The starting design was a 116-residue nanobody modelled against the cell shape determination protein CcmA from a Halobacteriovoraceae bacterium. It sat across a loop near the target's N-terminus and the neighboring strands. All structures and binding effects described here were predicted by computation, and none was measured.

Target sequence: MKESDFKSLNFTLLGKNSEYEGDLRISGDTVVNCRVKGTLTILDGAKLTLEREAFVEGSIYCQDIEIFGEVKGSISASGSMTVRASGRVSGIINAQNLSVYPGALLNIEGKAQDQTVS

Starting design: QVQLQESGGGLVQAGGSLRLSCAASGNSISTWIMGWYRQAPGKEREFVAGIYRDVTKYADSVKGRFTISRDNAKNTVYLQMNSLKPEDTAVYYCAAVDIDTYDPYWGQGTQVTVSS

Co-folded model of the target and the binder:
């Protein structure tokens, strides 16, 4: 275990002074507050939190996600997706449950879904 | 500048309970990762419990016996310790992590002694 993991109180933290590119696969509850370009996969049904300065460009795979920051691309959440007031999401989203707070900005590619639009 | 102050430690019989408090000053901790480590004599500091927003985590050795919580209005984190065992004897440290910088902040520690 790295010293930084010990100091993160058993959370995985991708903090503000970091940038990541590529295919990131993380086990455990994760807090992102930086730029990520590529694919971000959260394993083991853990929760992903994208904080206010997070900017993810690409694809996200997770169970539960809470978004205060920005995503451009796709999100595939097998459970709950919550977009908080500061959250900004562009592209394609798939979630079992979607909660959108007042102030959130969603610019998703518009396909009318039979359940939601019709 | 954040300062962390623990309280609530002491001497307790095995099977008893204590509640530790960690009051933070100088900055709001509502969006920080907060938690507790402990260090027994001659051992390395080990993780006990952590909390970030409403997500909690526990070391296997304390699951089901300890509960971490936070009161953001009081800028305080708590550790409720039930069913205490002699092996829980340690100095307990409140810890905070600034999610922007990874910088850790530590309290000065509070002694918990569990007698058999």
């Amino acid at each position: 275990m790295k010293e930084s993991d010990f100091k993160s109180l058993n959370f995985t933290l991708l903090g503000k002074n970091s940038e990541y590119e590529g295919d990131l696969r993380i086990s455990g509850d994760t807090v992102v507050n930086c730029r990520v370009k590529g694919t971000l996969t959260i394993l083991d049904g853990a929760k992903l939190t994208l904080e206010r300065e997070a900017f993810v460009e690409g694809s996200i795979y997770c169970q539960d996600i809470e978004i205060f920051g920005e995503v451009k691309g796709s999100i595939s959440a097998s459970g709950s997706m919550t977009v908080r007031a500061s959250g900004r999401v562009s592209g394609i989203i798939n979630a079992q449950n979607l909660s959108v707070y007042p102030g959130a900005l969603l610019n998703i590619e518009g396909k009318a879904q039979d359940q939601t639009v019709s | 500048q954040v300062q962390l102050q623990e309280s609530g430690g002491g001497l307790v019989q095995a099977g008893g309970s204590l509640r530790l408090s960690c009051a933070a000053s100088g900055n709001s901790i509502s969006t920080w990762i907060m938690g507790w480590y402990r260090q027994a004599p001659g051992k390395e500091r080990e993780f006990v419990a952590g909390i970030y927003r409403d997500v909690t985590k526990y070391a296997d050795s304390v699951k089901g016996r300890f509960t971490i919580s936070r009161d953001n209005a009081k800028n305080t984190v708590y550790l409720q310790m039930n069913s205490l065992k002699p092996e829980d004897t340690a100095v307990y440290y409140c810890a905070a992590v600034d999610i922007d910088t990874y910088d850790p902040y530590w309290g000065q520690g509070t002694q918990v002694t569990v007698s058999s």

Residues are numbered sequentially along each chain, without an antibody numbering scheme. The binder's I33, Y37, F47 and A95 gathered around target L9. In CDR2, Y52, V55 and K57 covered target F11, while R53, D54 and K57 formed salt bridges with target E51, K47 and D29, respectively. CDR3 reached the target's L13 to K16 stretch and N33. Each variant was compared with the parent, the best design up to that point.

The variant Y52E, V55E ranked far lower than the parent. In CDR2, Y52 had packed against target F11, V31 and T49 and hydrogen-bonded to E51, while V55 had touched target F11, D29 and K47. No reliable pose emerged. Placing carboxylates on a partly hydrophobic patch flanked by acids was probably costly.

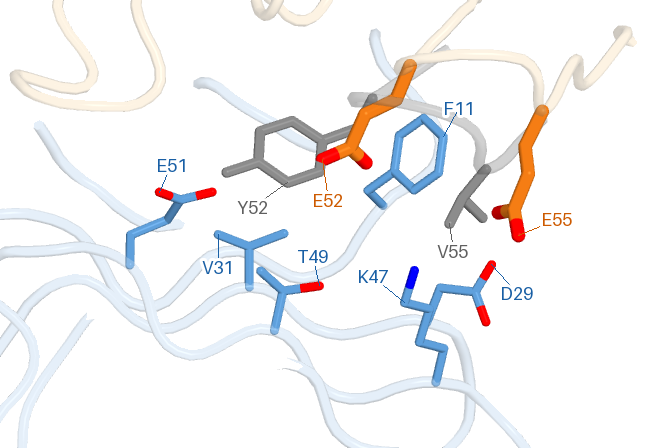
Y52E and V55E with target F11, D29, V31, K47, T49 and E51; in close-ups, old side chains are gray, new ones orange and target residues blue. Here and below, any dashes link polar atoms that lie close in one sampled model; the discussion ignores those that don't recur across predictions.

Y52V with R53F also scored far below the parent. Binder R53 had paired with target E51 and rested on F68, and the variant could not be placed with confidence. Valine is short and phenylalanine uncharged, so the pair plausibly gave up both coverage of target F11 and the polar bonds to E51.

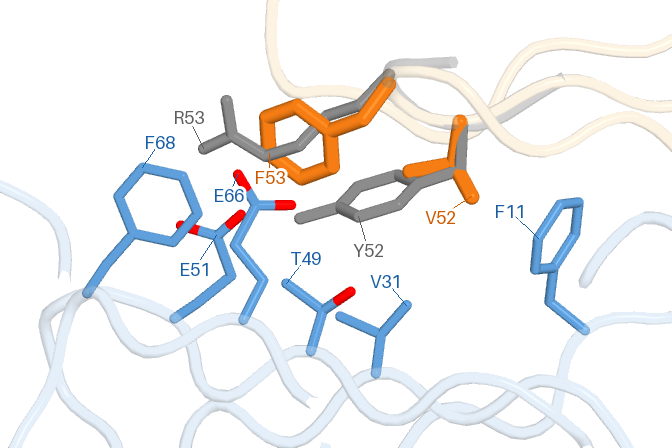
Y52V and R53F, laid onto the parent's pose, with target F11, V31, T49, E51 and F68.

With G35V and D100E, the modelled interface deteriorated. In CDR3, D100 had packed on target K16 and hydrogen-bonded to N33; glutamate formed a salt bridge with K16 but approached the like-charged target E53. In CDR1, V35 only grazed target L9, as glycine had. Binder Y37 and A95 lost their packing on that leucine, suggesting a disturbed fit despite new contacts with target M1 and F6.

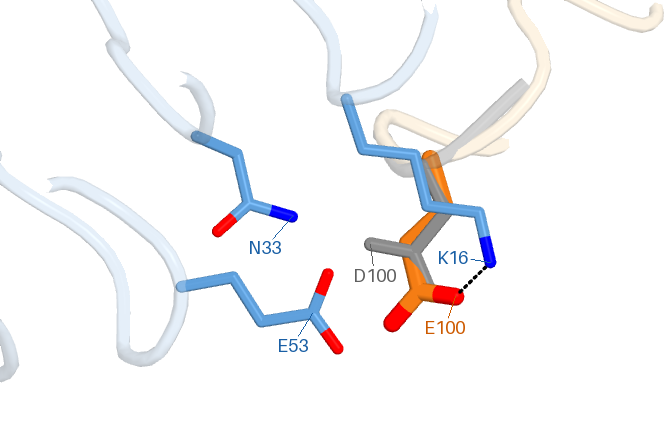
D100E with target K16, N33 and E53.

D100R ranked level with the parent. Arginine gave up the aspartate's packing and hydrogen bond, merely brushing target K16, N33 and E53. That a charge reversal was tolerated suggested that this side chain contributed little overall.

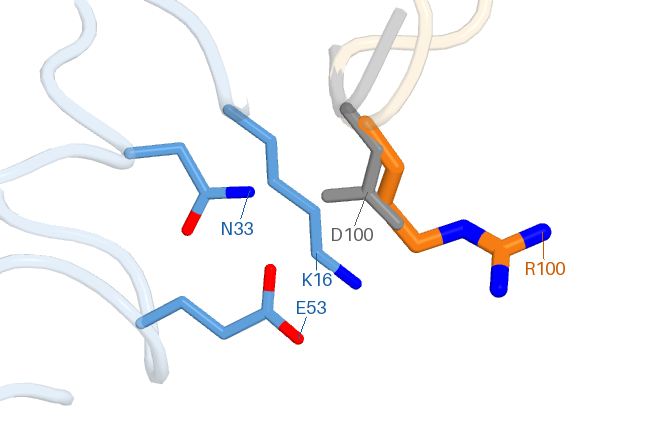
D100R with target K16, N33 and E53.

G35Y combined with R53H was computed to be strongly unfavorable, and no dependable pose was found. Tyrosine added bulk where glycine had lain beside target L9, and the shorter, mostly neutral histidine was unlikely to reproduce arginine's salt bridge with target E51. Either could have been responsible.

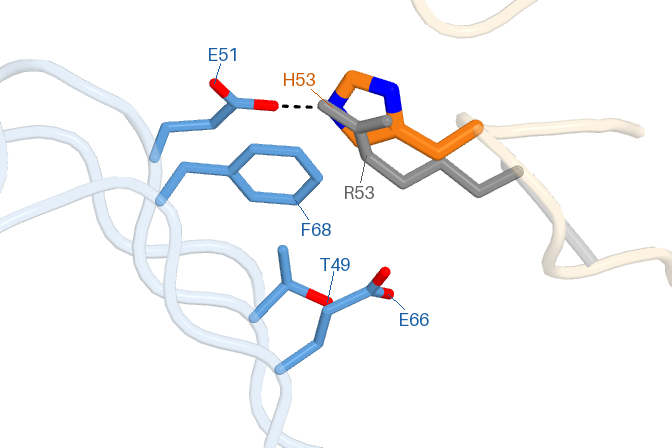
R53H with target T49, E51, E66 and F68.

The pair I33F, I99T came out behind in the prediction. In CDR1, phenylalanine kept the isoleucine's contacts with target L9 and F11 and added L13 and V31. In CDR3, threonine retained target L13 but lost E51, and binder A95 no longer packed on target L9. The ring's wider reach did not bring a net gain, perhaps because of crowding or the smaller, more polar residue at binder position 99.

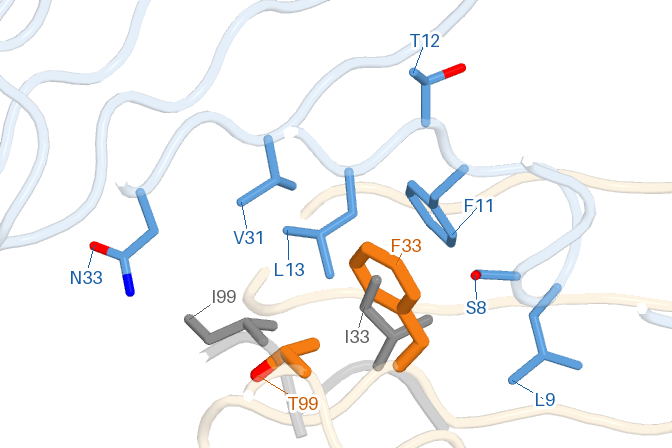
I33F and I99T with target L9, F11, L13, V31 and N33.

R53Y with Y102W ranked far lower. In CDR3, Y102 had lain along target L13, L14 and G15, hydrogen-bonding to the backbone there. The variant's pose was too uncertain to read contacts from, although tyrosine at binder position 53 could not have supplied a charge for target E51.

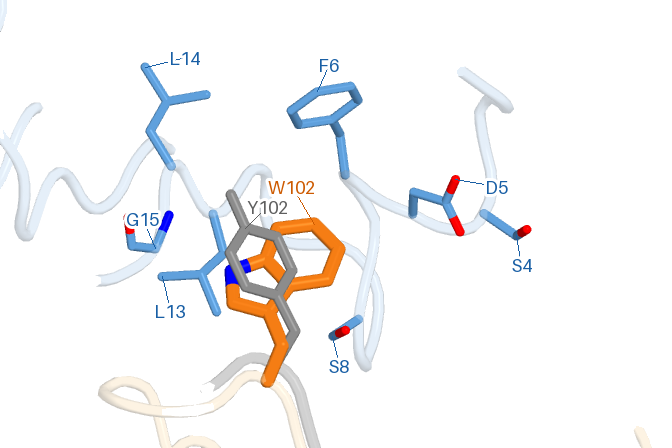
Y102W with target L13, L14 and G15.

R53M alone scored below the parent and likewise yielded no trustworthy pose. Methionine is long and flexible enough to pack on target F68 but cannot form a salt bridge with E51. This isolated edit pointed to a role for arginine's charged head group.

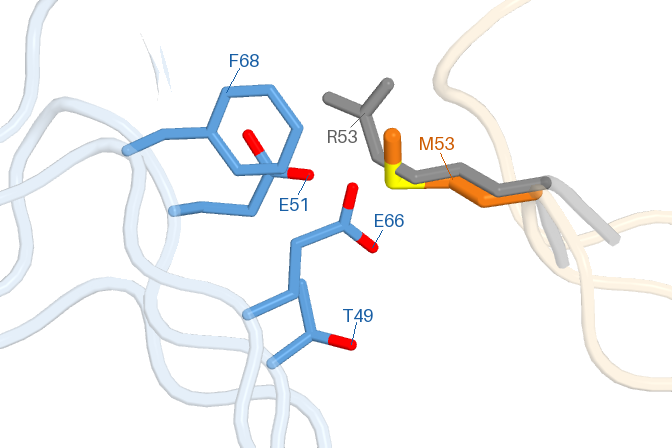
R53M, laid onto the parent's pose, with target T49, E51, E66 and F68.

V97F and I99W, both in CDR3, left the ranking essentially unchanged. Phenylalanine packed on target F6 and L9, where valine had made only glancing contacts, and tryptophan added target V31 and N33 to L13 and E51. Binder Y37 and R45 also engaged target D5. However, binder F47, Y52 and V55 lost packing on target N10, E51 and D29, respectively, so the added bulk seemed to trade one set of contacts for another.

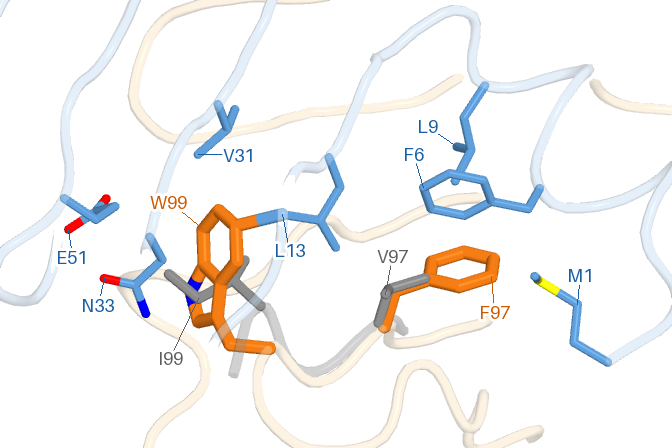
V97F and I99W with target F6, L9, L13, V31, N33 and E51.

D98L with Y102V ranked higher and became the parent. Aspartate had scarcely reached target L13, whereas tyrosine had packed and hydrogen-bonded along L13 to G15. Neither replacement held a steady contact, though binder I99 gained packing on target N33. The contacts did not readily explain the gain; CDR3 may have settled better without the large ring.

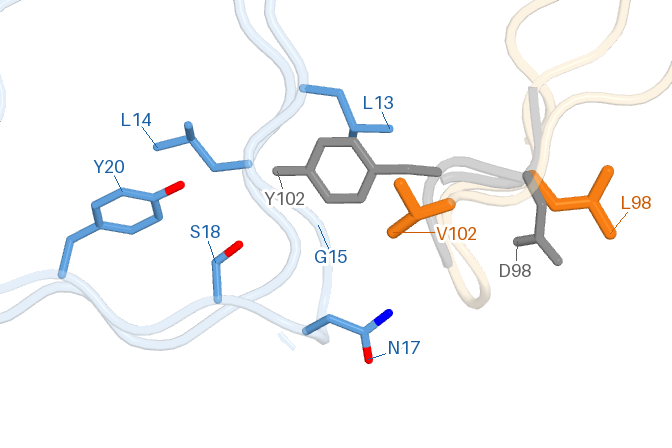
D98L and Y102V with target L13, L14 and G15.

With Y52H and K57R, the modelled interface improved, and both edits were carried forward. Histidine preserved packing on target F11, V31 and T49 and the hydrogen bond to E51. Arginine kept the lysine's contact with target F11 and salt bridge with D29, but not its packing on N10. Binder T31 gained a contact with target E51, and binder I33 with target V31. The smaller ring may have allowed CDR1 closer, although the edits were not separated.

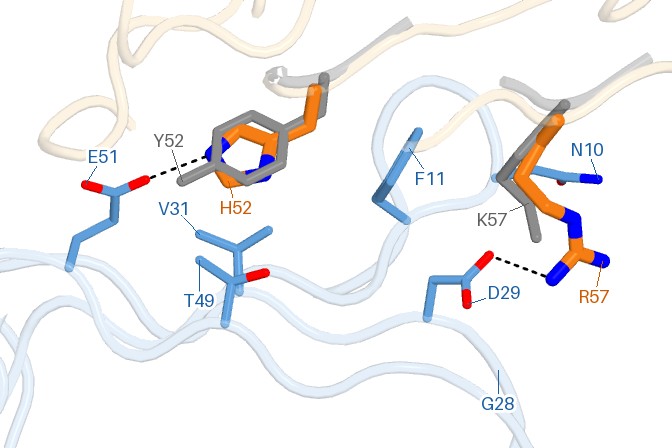
Y52H and K57R with target N10, F11, D29, V31, T49 and E51.

T31H plus V55M was computed to be unfavorable. Methionine touched target F11, D29 and K47, just as valine had. In CDR1, histidine exchanged threonine's contact with target E51 for packing and a hydrogen bond on target R52. That arginine now lay near binder R53, and binder D100 lost its packing on target K16. These changes may have outweighed new hydrogen bonds to target N10 and N33.

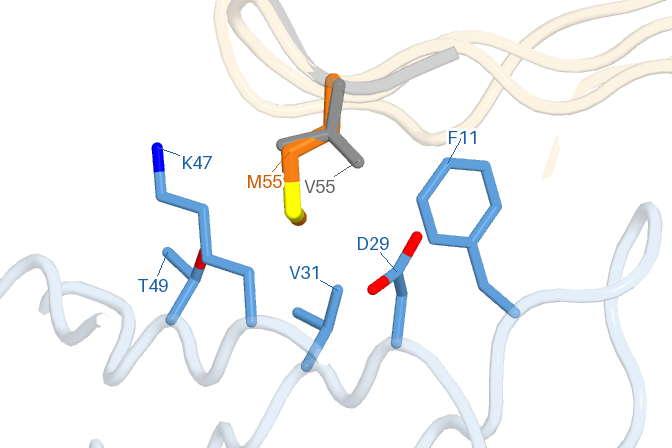
V55M with target F11, D29, V31, K47 and T49.

R57H scored about the same as the parent and was not retained. Histidine replaced the salt bridge to target D29 with a hydrogen bond and packed on N10, F11 and D29. A polar partner for the aspartate thus appeared sufficient, even without a full charge.

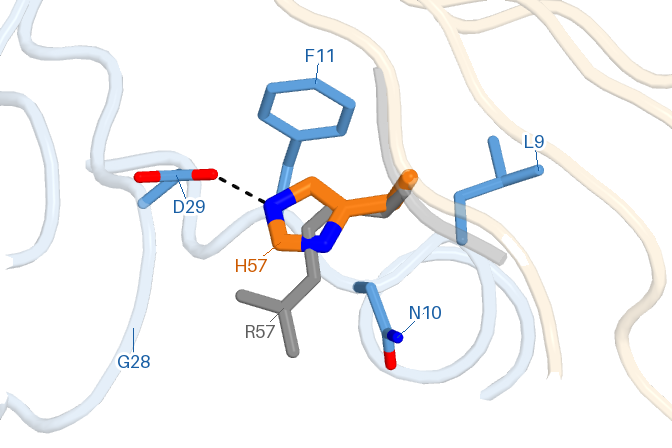
R57H with target N10, F11 and D29.

H52Y together with P104Q came out behind. The restored tyrosine made much the same contacts as histidine, but binder T31, I33 and I99 lost their packing on target E51, V31 and N33, respectively. Glutamine only skimmed target S8, in place of a CDR3 proline with no steady contact. The larger ring or the loss of proline's rigidity could have accounted for the decline.

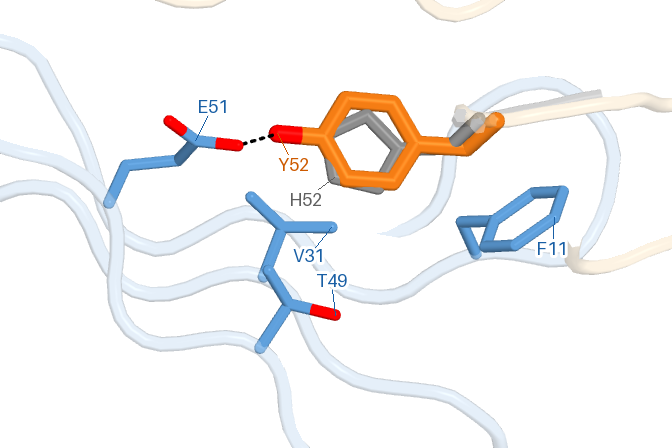
H52Y with target F11, V31, T49 and E51.

The variant H52R, D54N scored far below the parent, with no confident placement on the target. It replaced the ring over target F11 and V31 with a flexible cation and removed the charge that had paired with target K47. Both changes made CDR2 more positive near that lysine, a possible source of repulsion.

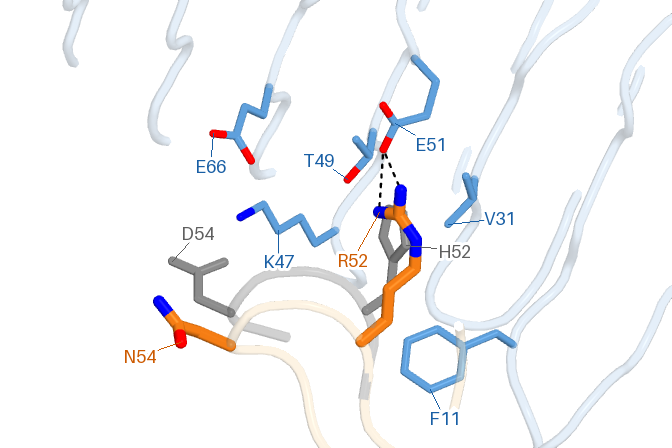
H52R and D54N with target F11, V31, K47, T49, E51 and E66.

V55T with R57Y also ranked far lower and gave no well-defined pose. Threonine introduced a hydroxyl where valine had packed on target F11, and tyrosine removed the salt bridge with target D29. Since histidine had been tolerated at binder position 57, charge loss alone seemed an unlikely explanation; ring size or the polar threonine may have mattered.

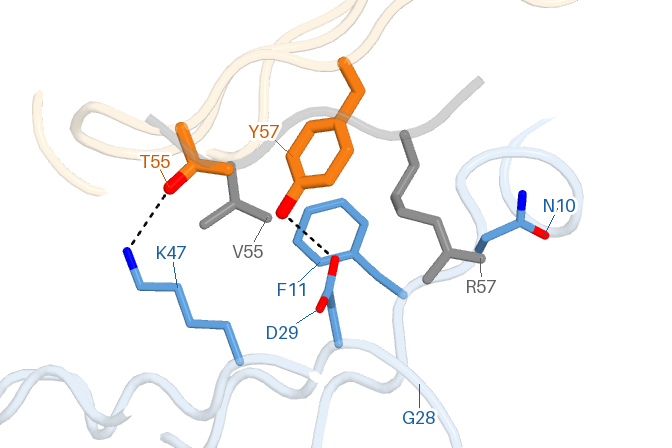
V55T and R57Y with target N10, F11, D29 and K47.

Under T31R and G35Q, the modelled interface deteriorated sharply. Arginine went beyond threonine's simple packing to form salt bridges with target E51 and E53, and glutamine hydrogen-bonded to the backbone of target L9. Yet binder I33 and Y37 lost their packing on that leucine, and Y37 its hydrogen bond to it. The new polar bonds apparently could not compensate for a disrupted hydrophobic site.

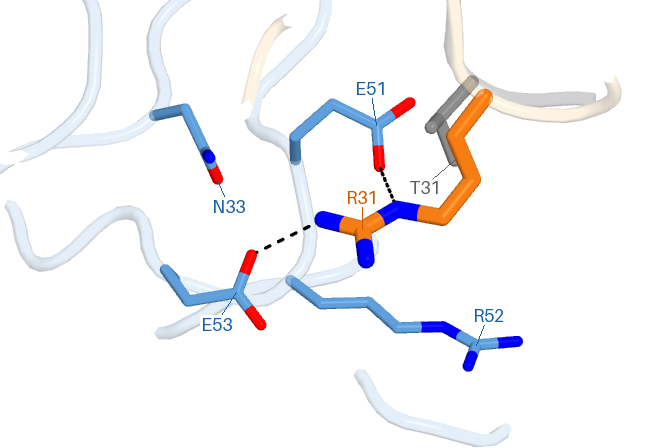
T31R with target N33, E51, R52 and E53.

L98D, which restored the original aspartate, came out ahead and became the parent. Either side chain only grazed target L13, so the effect was probably indirect, through CDR3 shape or a polar residue suiting an exposed position. The backbones of binder I99 and D100 gained hydrogen bonds to target N33 and K16, respectively, and binder V102 packed on target L13, while the CDR1 contacts with target E51 and V31 were lost. This suggested that the earlier gain from D98L, Y102V had come from the valine.

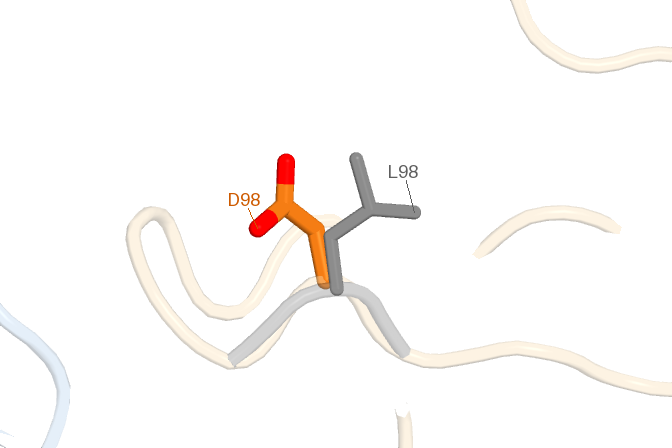
L98D, with no target residue close enough to be drawn.

R53K ranked lower than the parent. Lysine kept both the salt bridge with target E51 and the packing on F68, so the contacts did not explain the difference. Arginine's flat guanidinium group may pair with a carboxylate and rest against a ring better than an amine does.

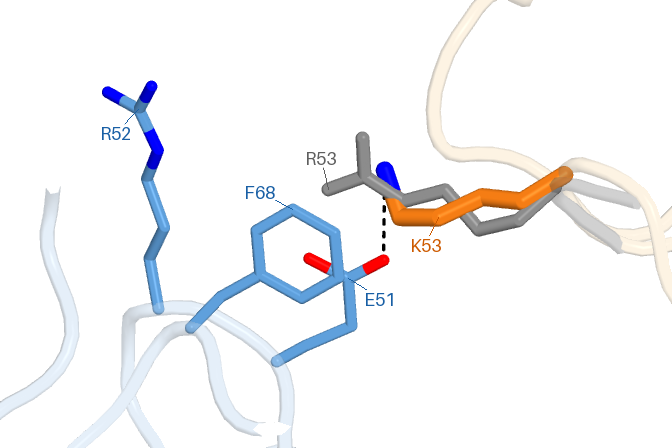
R53K with target E51, R52 and F68.

The best design overall carried Y52H, K57R and Y102V. It ranked far higher than the starting design, and its interface was predicted with confidence.

Final design: QVQLQESGGGLVQAGGSLRLSCAASGNSISTWIMGWYRQAPGKEREFVAGIHRDVTRYADSVKGRFTISRDNAKNTVYLQMNSLKPEDTAVYYCAAVDIDTVDPYWGQGTQVTVSS

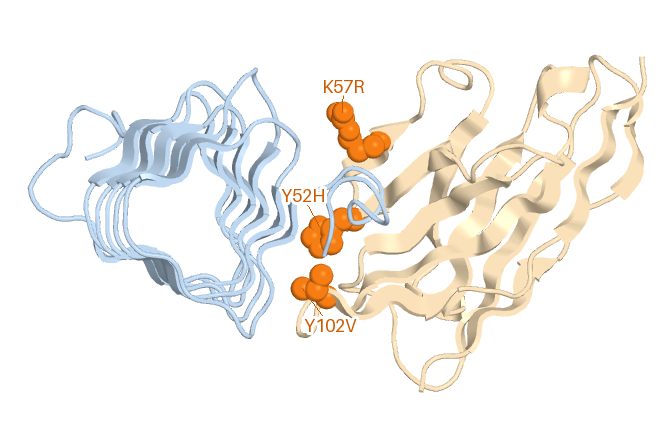
The final complex, with the target pale blue, the binder pale orange and side chains that differ from the start as orange spheres.

For this target, the predictions favored a close hydrophobic fit around its F6, L9, F11 and L13, supplied by binder I33, Y37, F47, V55, A95, V97 and I99, with P104 and W106 also on target F6. Glycine was preferred at binder position 35, although larger residues were tried only alongside other edits. In CDR2, the predictions favored a hydrogen-bonding ring at 52, histidine in the best design, to cover target F11 and reach E51. Arginine at 53, against target E51 and F68, was the clearest requirement, since even lysine fell short, while either arginine or histidine at 57 served target D29.

In CDR3, the predictions favored aspartate at 98, a compact valine at 102 and backbone hydrogen bonds to target K16 and N33, with some latitude at 100. They argued against acids over target F11, loss of binder R53, and extra bulk or salt bridges gained at the expense of packing on target L9.